# Substitutions in an antibody Fv modelled against a HIT family protein

The starting design is an antibody Fv of 223 residues that sits across a helix and the neighboring strand and loops of a HIT family protein from the Terrabacteria group. All structures and outcomes here are predictions, and none has been tested by experiment.

Target sequence: MKLTCIFCDYTAIPEQKIIFENDWCVFLQMPQDILEGSGVIIPKAHKETVFDLSEAEWKATYTLLEKVKPYLDSHFLPAGYSVGWNCYQVGGQSIPHAHLHVIPRYADEPFAGKGIRNWFKNEANRRPGQRAY

Starting Fv: VH: QVQLQESGPGLVKPSETLSLTCTVSGFSISNFLMHWVRQAPGKGLEWLGVINHRGLTYYNTPFTSRLTISVDTSKNQFSLKLSSVTAADTAVYYCARLEIDYSVHWGQGTLVTVSS VL: EIVLTQSPDFQSVTPKEKVTITCRASQSVDGFLHWYQQKPDQSPKLLIKHVSKLDSGIPSRFSGSGSGTDFTLTINSLEAEDAATYYCQQDLSLPWTFGQGTKLEIK

Computed backbone of the complex, before any changes:
């Protein structure tokens, strides 16, 4: 059993801010300059992915997201959002504790207008033997 | 030290455009959201809107058709224009940096009177 | 839009007495509730941030409490210099809003 999951012990990270909390979930934000305002909604219990959330945890995630967007609008004034889960190592999940990324986007980003699928649809990501279209 | 200073005409005729500039020193407006707030004589504080360093704005609902906030980061200034003014727009106008988790700074305020 | 309603609008008070001002939000503000003091002909001054945390340099006679939609500013032993108008303010969501103000005068 790994006891050092940073999201299981989310109160122990000095610069990480707990912005919202409800019965089952928290919204965490780390100050940063690239992806300014970016944060995650996590269940308090150790659940590996969104697929492992209880109905209560899923509803609690939704309830926090309803608060998170107005807060980010108010304090960061973004032009858009990217919201999503990475699940399992192949899906890009580096911490095996479910976390919903909420990422404010800004019109002056060099990558403004490029969404989640942009990286996955790159020709360099073609699986060996797949038919090209 | 941090200083915000409002400037512009103190008297504006009805139906014309009220125009103010906030000149900032002691910090770069490129690093903060900048706000306008007003206060009619004897009345409470009214939040008008906010701008980021790239010019993205949000205006309070009653002002969406008349208010323009703009920014000039090279001069460390941001400005307010309120079109089609009436006597109801007579107020002290404040520019402000309202960063609760850092520090809060208000300009000293400038009275704008709308009168013929 | 989150409407903040203060009570009372006006209060005449005696020095050294305890003063209580309330602020009610039309919906939960989740601790994003702040208090300002404004003296005549001056800019507003931040007193209390995040419900109960005193801003730097604010005397300890000021305190804040509350949660959800109901909040209170308390001045535990009023000083003459506390004669001012007090505003609650929320920054949870746009548009940011202020309460209508509570004016305190010294008897």

Binder residues are marked HC (heavy chain) or LC (light chain), and unmarked residues belong to the target. Numbering is sequential along each chain and follows no antibody scheme.

The light chain covers the strand and helix. LC D30 forms a salt bridge with K67, LC F32 lies against I19, F20 and Y71, and CDR-L3 reaches F20, Y71, S74 and H75. The heavy chain meets the loops, where HC L33, HC V50 and HC L56 gather around L77 and HC R54 pairs with D108.

## Step 1: LC F32Y

LC F32, in CDR-L1, rests against I19, F20 and Y71. Replacing it with tyrosine is computed to be unfavorable, and the starting design remains the current lead. The variant cannot be placed reliably on the target. One possibility is that this largely nonpolar patch accommodates the added hydroxyl poorly.

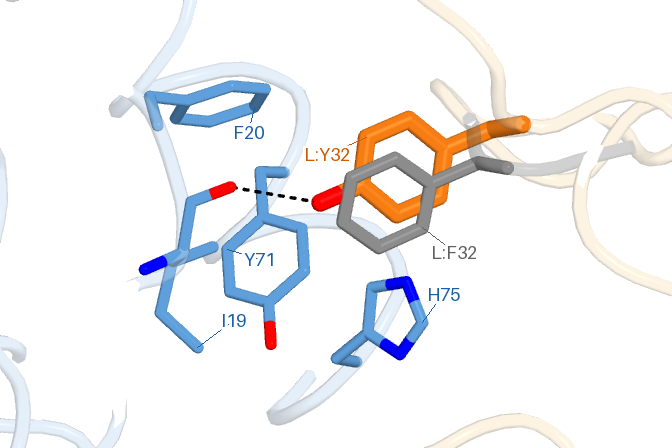
LC F32Y near I19, F20, Y71 and H75, with the old side chain in gray, the new one in orange and target residues in blue. In every panel, a dashed line is a polar contact in that particular model; a bond that most other predictions lack is treated as absent in the text.

## Step 2: LC G31R

LC G31, a CDR-L1 residue with no persistent target contact, becomes arginine. The substitution is predicted to be advantageous and is carried forward. The arginine also lacks a steady partner in this model, and neighboring LC D30 loses its packing against K67, so the contacts do not explain the gain.

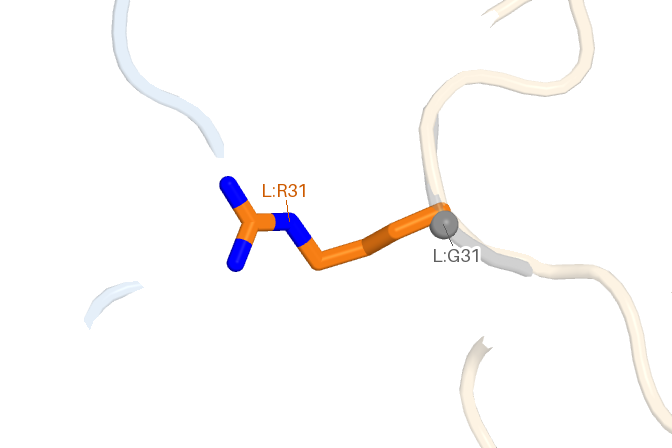
LC G31R, with no target residue close enough to be drawn.

## Step 3: HC N52S

Serine replaces HC N52, which only grazes F76 and L77 from CDR-H2. The change is predicted to be tolerated, with no clear gain, and is not kept. Serine brushes L77. Elsewhere, LC D91 trades packing against H75 for a hydrogen bond, while HC R54 loses its packing with D108 and LC W96 its bond to S74. The asparagine itself probably contributes little.

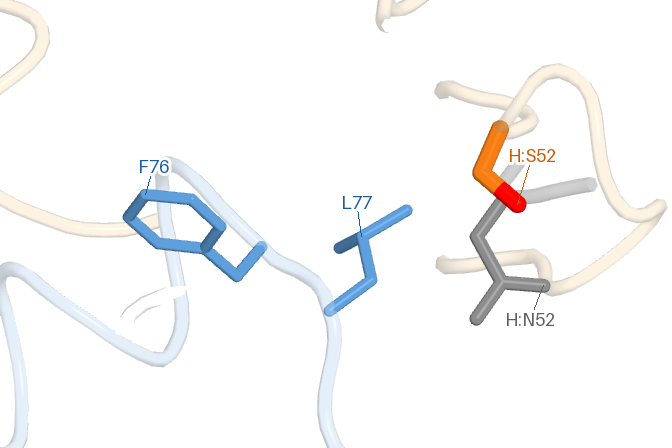
HC N52S beside target residues F76 and L77.

## Step 4: HC L33P

HC L33 in CDR-H1 contacts H75 and L77. Proline here is predicted to be severely damaging, and leucine stays. No dependable bound arrangement emerges. Proline both removes the projecting nonpolar side chain and constrains the backbone, and either effect could be responsible.

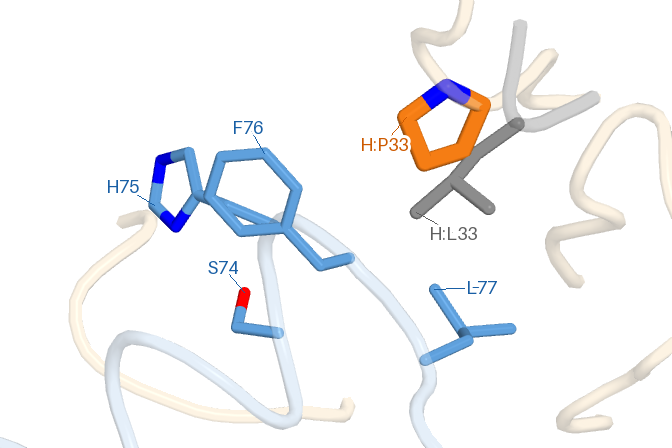
HC L33P with target residues S74, H75, F76 and L77.

## Step 5: LC D91Y

LC D91 in CDR-L3 lies against H75 and hydrogen-bonds to it through its own backbone. Tyrosine is computed to be about neutral, so the current lead is unchanged. The ring only skims S74 and H75, and LC W96 loses its bond to S74. New contacts may compensate: HC L56 with P78, LC F32 with H75, and the LC L92 backbone with S74.

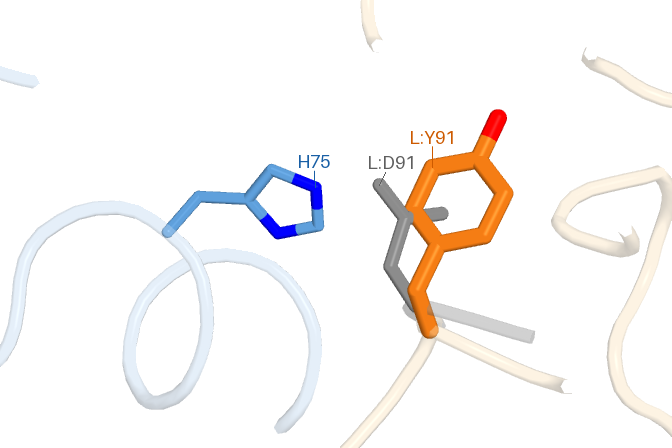
LC D91Y next to target residue H75.

## Step 6: HC L56A

HC L56, which leans on L77 from CDR-H2, is shortened to alanine. This is computed to be favorable, and the variant becomes the current lead. Alanine scarcely reaches L77, so added contact is not the explanation. A smaller side chain may let the loop settle more easily against the target.

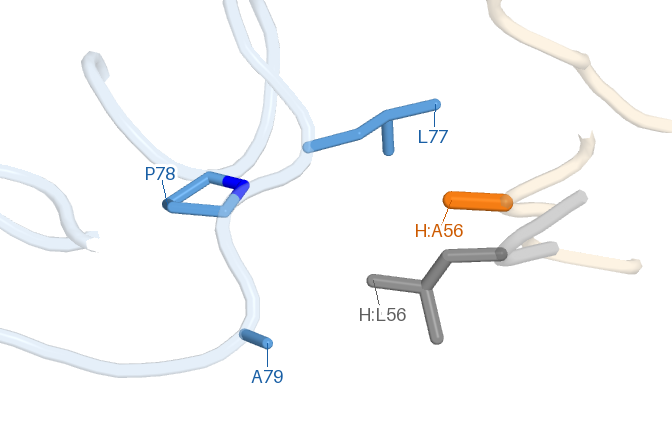
HC L56A near target residues L77, P78 and A79.

## Step 7: LC D91Q

In the current lead, LC D91 touches H75 and its backbone hydrogen-bonds to S74 and H75. Glutamine is computed to be strongly unfavorable and is dropped. The resulting complex is too uncertain to interpret. Neither lost charge nor added bulk is a sufficient reason, since the larger, uncharged tyrosine is tolerated in step 5.

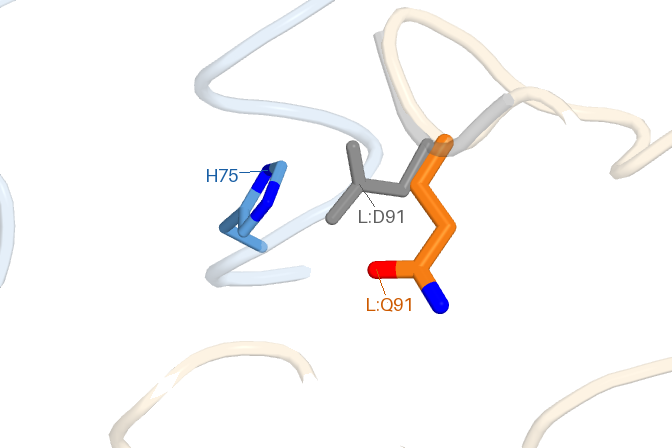
LC D91Q next to target residue H75.

## Step 8: LC L92D

Aspartate replaces LC L92, the CDR-L3 residue whose side chain meets F20. The substitution is predicted to be highly damaging and is not retained. It yields no trustworthy placement of the Fv. A likely cause is the cost of stripping water from a carboxylate to set it against a nonpolar ring.

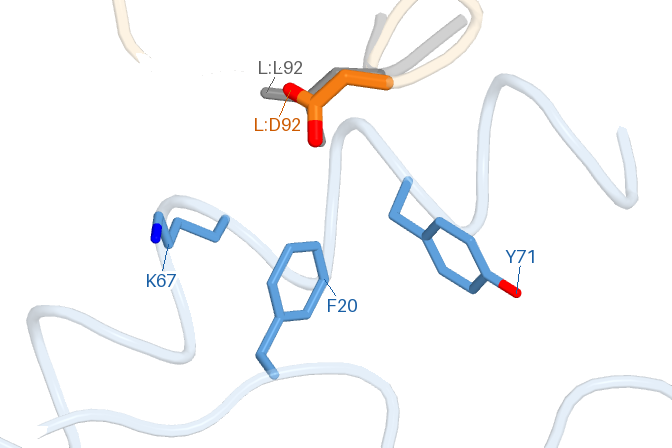
LC L92D among target residues F20, K67 and Y71.

## Step 9: LC W96T

LC W96 in CDR-L3 hydrogen-bonds to S74 and rests on H75. Exchanging it for threonine is computed to be unfavorable, leaving the current lead in place. Threonine makes no lasting target contact, and the backbone bond from LC D91 to H75 disappears. The large indole appears both to reach the helix and to support its own loop.

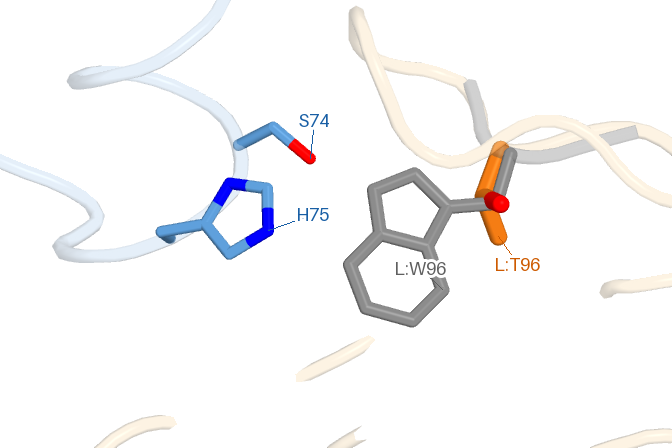
LC W96T with target residues S74 and H75.

## Step 10: HC R54Y

HC R54 in CDR-H2 forms salt bridges with E36 and D108 and lies against the latter. Tyrosine is predicted to be advantageous and joins the current lead. It contacts Y106 and D108 and hydrogen-bonds to the backbone of A107. Aromatic packing may be worth more here than salt bridges, which often contribute little when exposed to water.

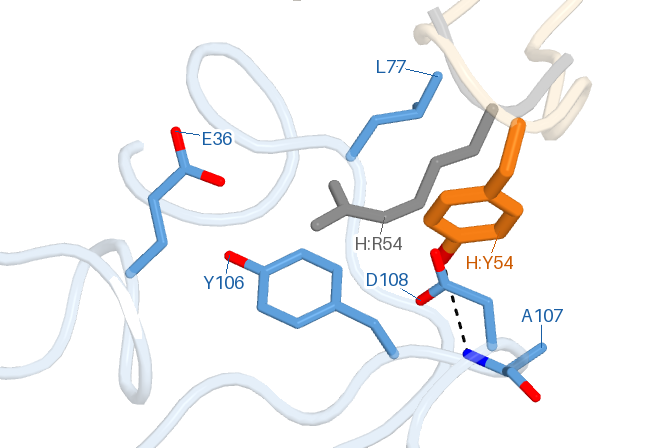
HC R54Y among target residues E36, L77, Y106, A107 and D108.

## Step 11: HC Y58I

HC Y58 in CDR-H2 makes only glancing contact with L77. Substituting isoleucine is predicted to be severely damaging, so tyrosine remains. Isoleucine does pack against L77, while LC D91 loses its packing with H75. These small shifts hardly account for so large an effect; the tyrosine may help shape the binding surface from within the Fv.

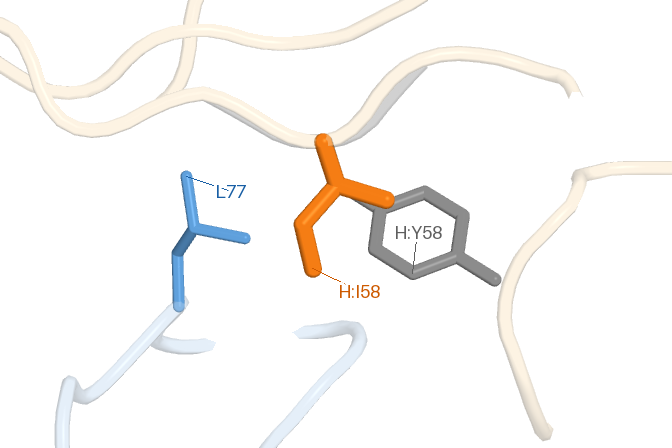
HC Y58I beside target residue L77.

## Step 12: HC Y54E

Glutamate replaces HC Y54, which contacts Y106, D108 and the A107 backbone. The result is computed to be unfavorable and is set aside. Glutamate touches A107 and D108 and bonds to both backbones, and HC N52 gains a bond to the L77 backbone. However, the Y106 contact is lost and a negative charge now lies near D108, which probably outweighs the added bonds.

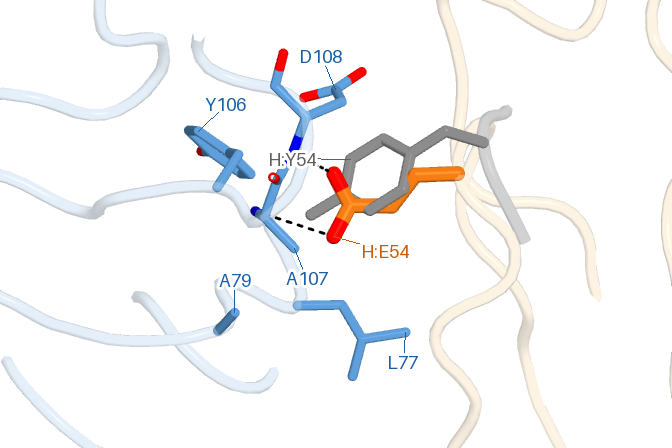
HC Y54E with target residues L77, A79, Y106, A107 and D108.

## Step 13: HC L33T

HC L33, now nestled against H75, F76 and L77, becomes threonine. This is predicted to be damaging, and the current lead stands. Threonine only brushes S74, H75 and L77, although HC N52 gains bonds to the F76 and L77 backbones. Together with the proline result, this suggests that the site depends on leucine's nonpolar reach.

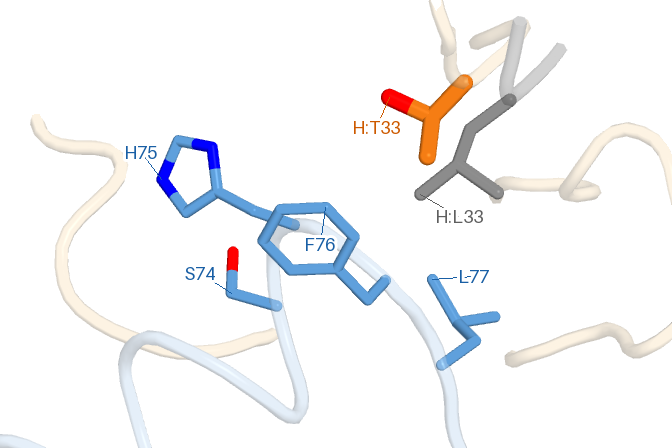
HC L33T near target residues S74, H75, F76 and L77.

## Step 14: LC L92F

LC L92, in contact with F20, is changed to phenylalanine. The substitution is computed to be favorable and is carried forward. The ring keeps the F20 contact and extends to K67 and P70. Broader nonpolar coverage of the strand and helix is the likely benefit, consistent with the poor result for aspartate.

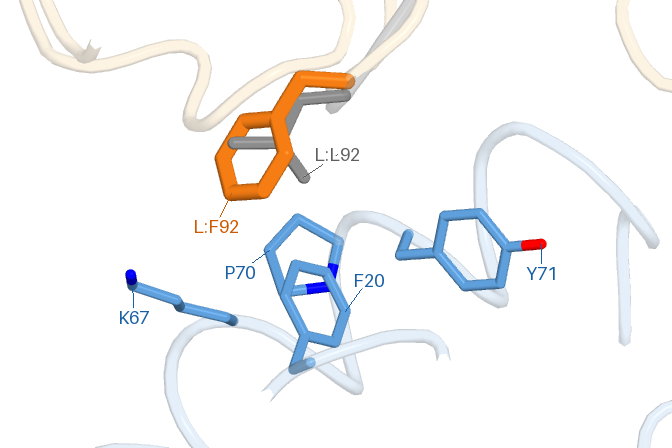
LC L92F among target residues F20, K67, P70 and Y71.

## Step 15: HC Y54R

HC Y54, lying against Y106 and D108, is returned to arginine. The reversion is computed to be unfavorable, and tyrosine is kept. Arginine restores the salt bridges with E36 and D108 and also touches Y106. Contact with Y106 alone therefore seems insufficient, and a rigid, neutral ring may simply cost less to bury.

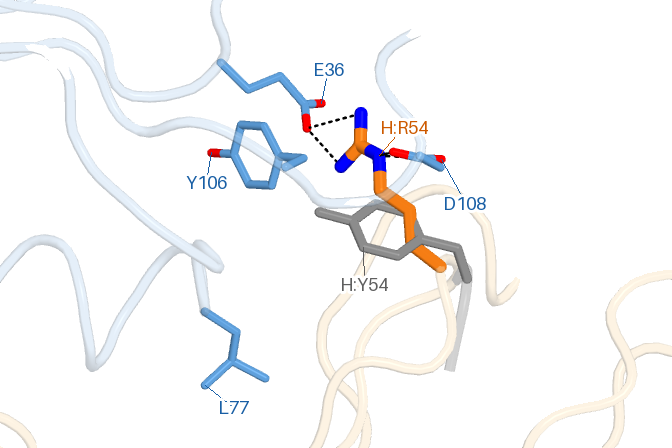
HC Y54R with target residues E36, L77, Y106 and D108.

## Step 16: LC L94Y

LC L94 in CDR-L3 sits against S74. Tyrosine at this position is predicted to be highly damaging and is not adopted. It contacts D73 and S74 and bonds to the S74 backbone, while HC H53 gains a bond to D108. These additions leave the loss unexplained, though the bulkier ring might strain the fit against the helix.

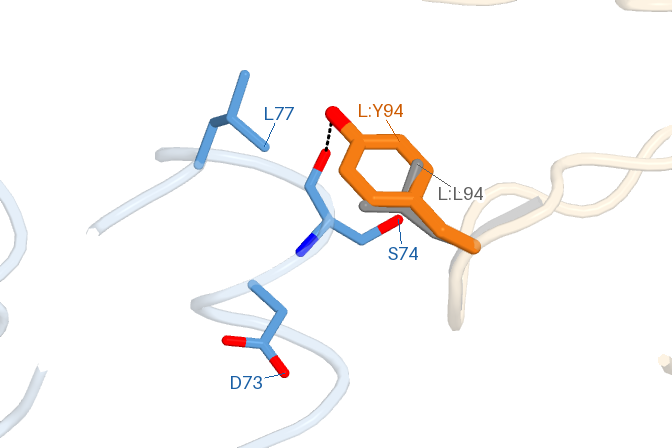
LC L94Y beside target residues D73, S74 and L77.

## Step 17: HC N31H

HC N31 in CDR-H1 has no consistent partner on the target. Histidine is predicted to be tolerated without a clear advantage, so the current lead keeps asparagine. The new side chain only skirts E36, H75 and F76, suggesting a peripheral position.

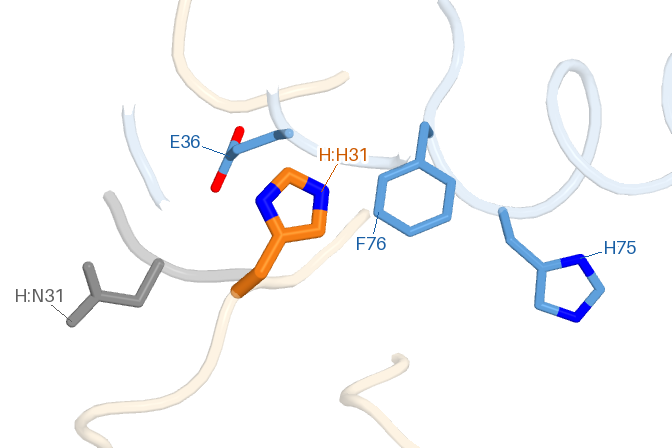
HC N31H near target residues E36, H75 and F76.

## The design with LC G31R, LC L92F, HC R54Y and HC L56A

The best design carries these four substitutions. Together they are computed to be strongly favorable relative to the start, and the interface is modelled with confidence. In this model LC R31 hydrogen-bonds to the backbone of I19, a contact not established when the substitution first appears.

Final Fv: VH: QVQLQESGPGLVKPSETLSLTCTVSGFSISNFLMHWVRQAPGKGLEWLGVINHYGATYYNTPFTSRLTISVDTSKNQFSLKLSSVTAADTAVYYCARLEIDYSVHWGQGTLVTVSS VL: EIVLTQSPDFQSVTPKEKVTITCRASQSVDRFLHWYQQKPDQSPKLLIKHVSKLDSGIPSRFSGSGSGTDFTLTINSLEAEDAATYYCQQDFSLPWTFGQGTKLEIK

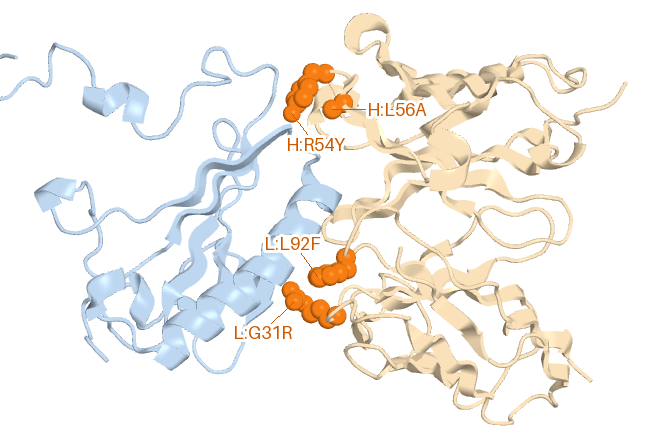
The whole final complex, with the target in pale blue, the binder in pale orange and side chains that differ from the start as orange spheres.

## What the predictions favor

On the light-chain side, the predictions favor nonpolar rings around F20, with phenylalanine at both LC 32 and LC 92. They disfavor a hydroxyl on the first and an acid at the second. Alongside, LC D30 keeps its salt bridge with K67, and arginine is preferred to glycine at LC 31. Near S74 and H75, leucine is preferred to tyrosine at LC 94, and tryptophan to threonine at LC 96. LC 91 accepts aspartate or tyrosine but not glutamine, for reasons that remain unclear.

On the heavy-chain side, the favored arrangement holds L77 with HC L33 and HC V50, with a small residue at HC 56 and tyrosine retained at HC 58. Proline and threonine are disfavored at HC 33. At HC 54, facing Y106 and D108, a neutral aromatic side chain is preferred to either charge tried. Extra contacts alone are a poor guide to predicted binding: several substitutions add hydrogen bonds yet fare worse, while trimming HC 56 reduces contact and fares better.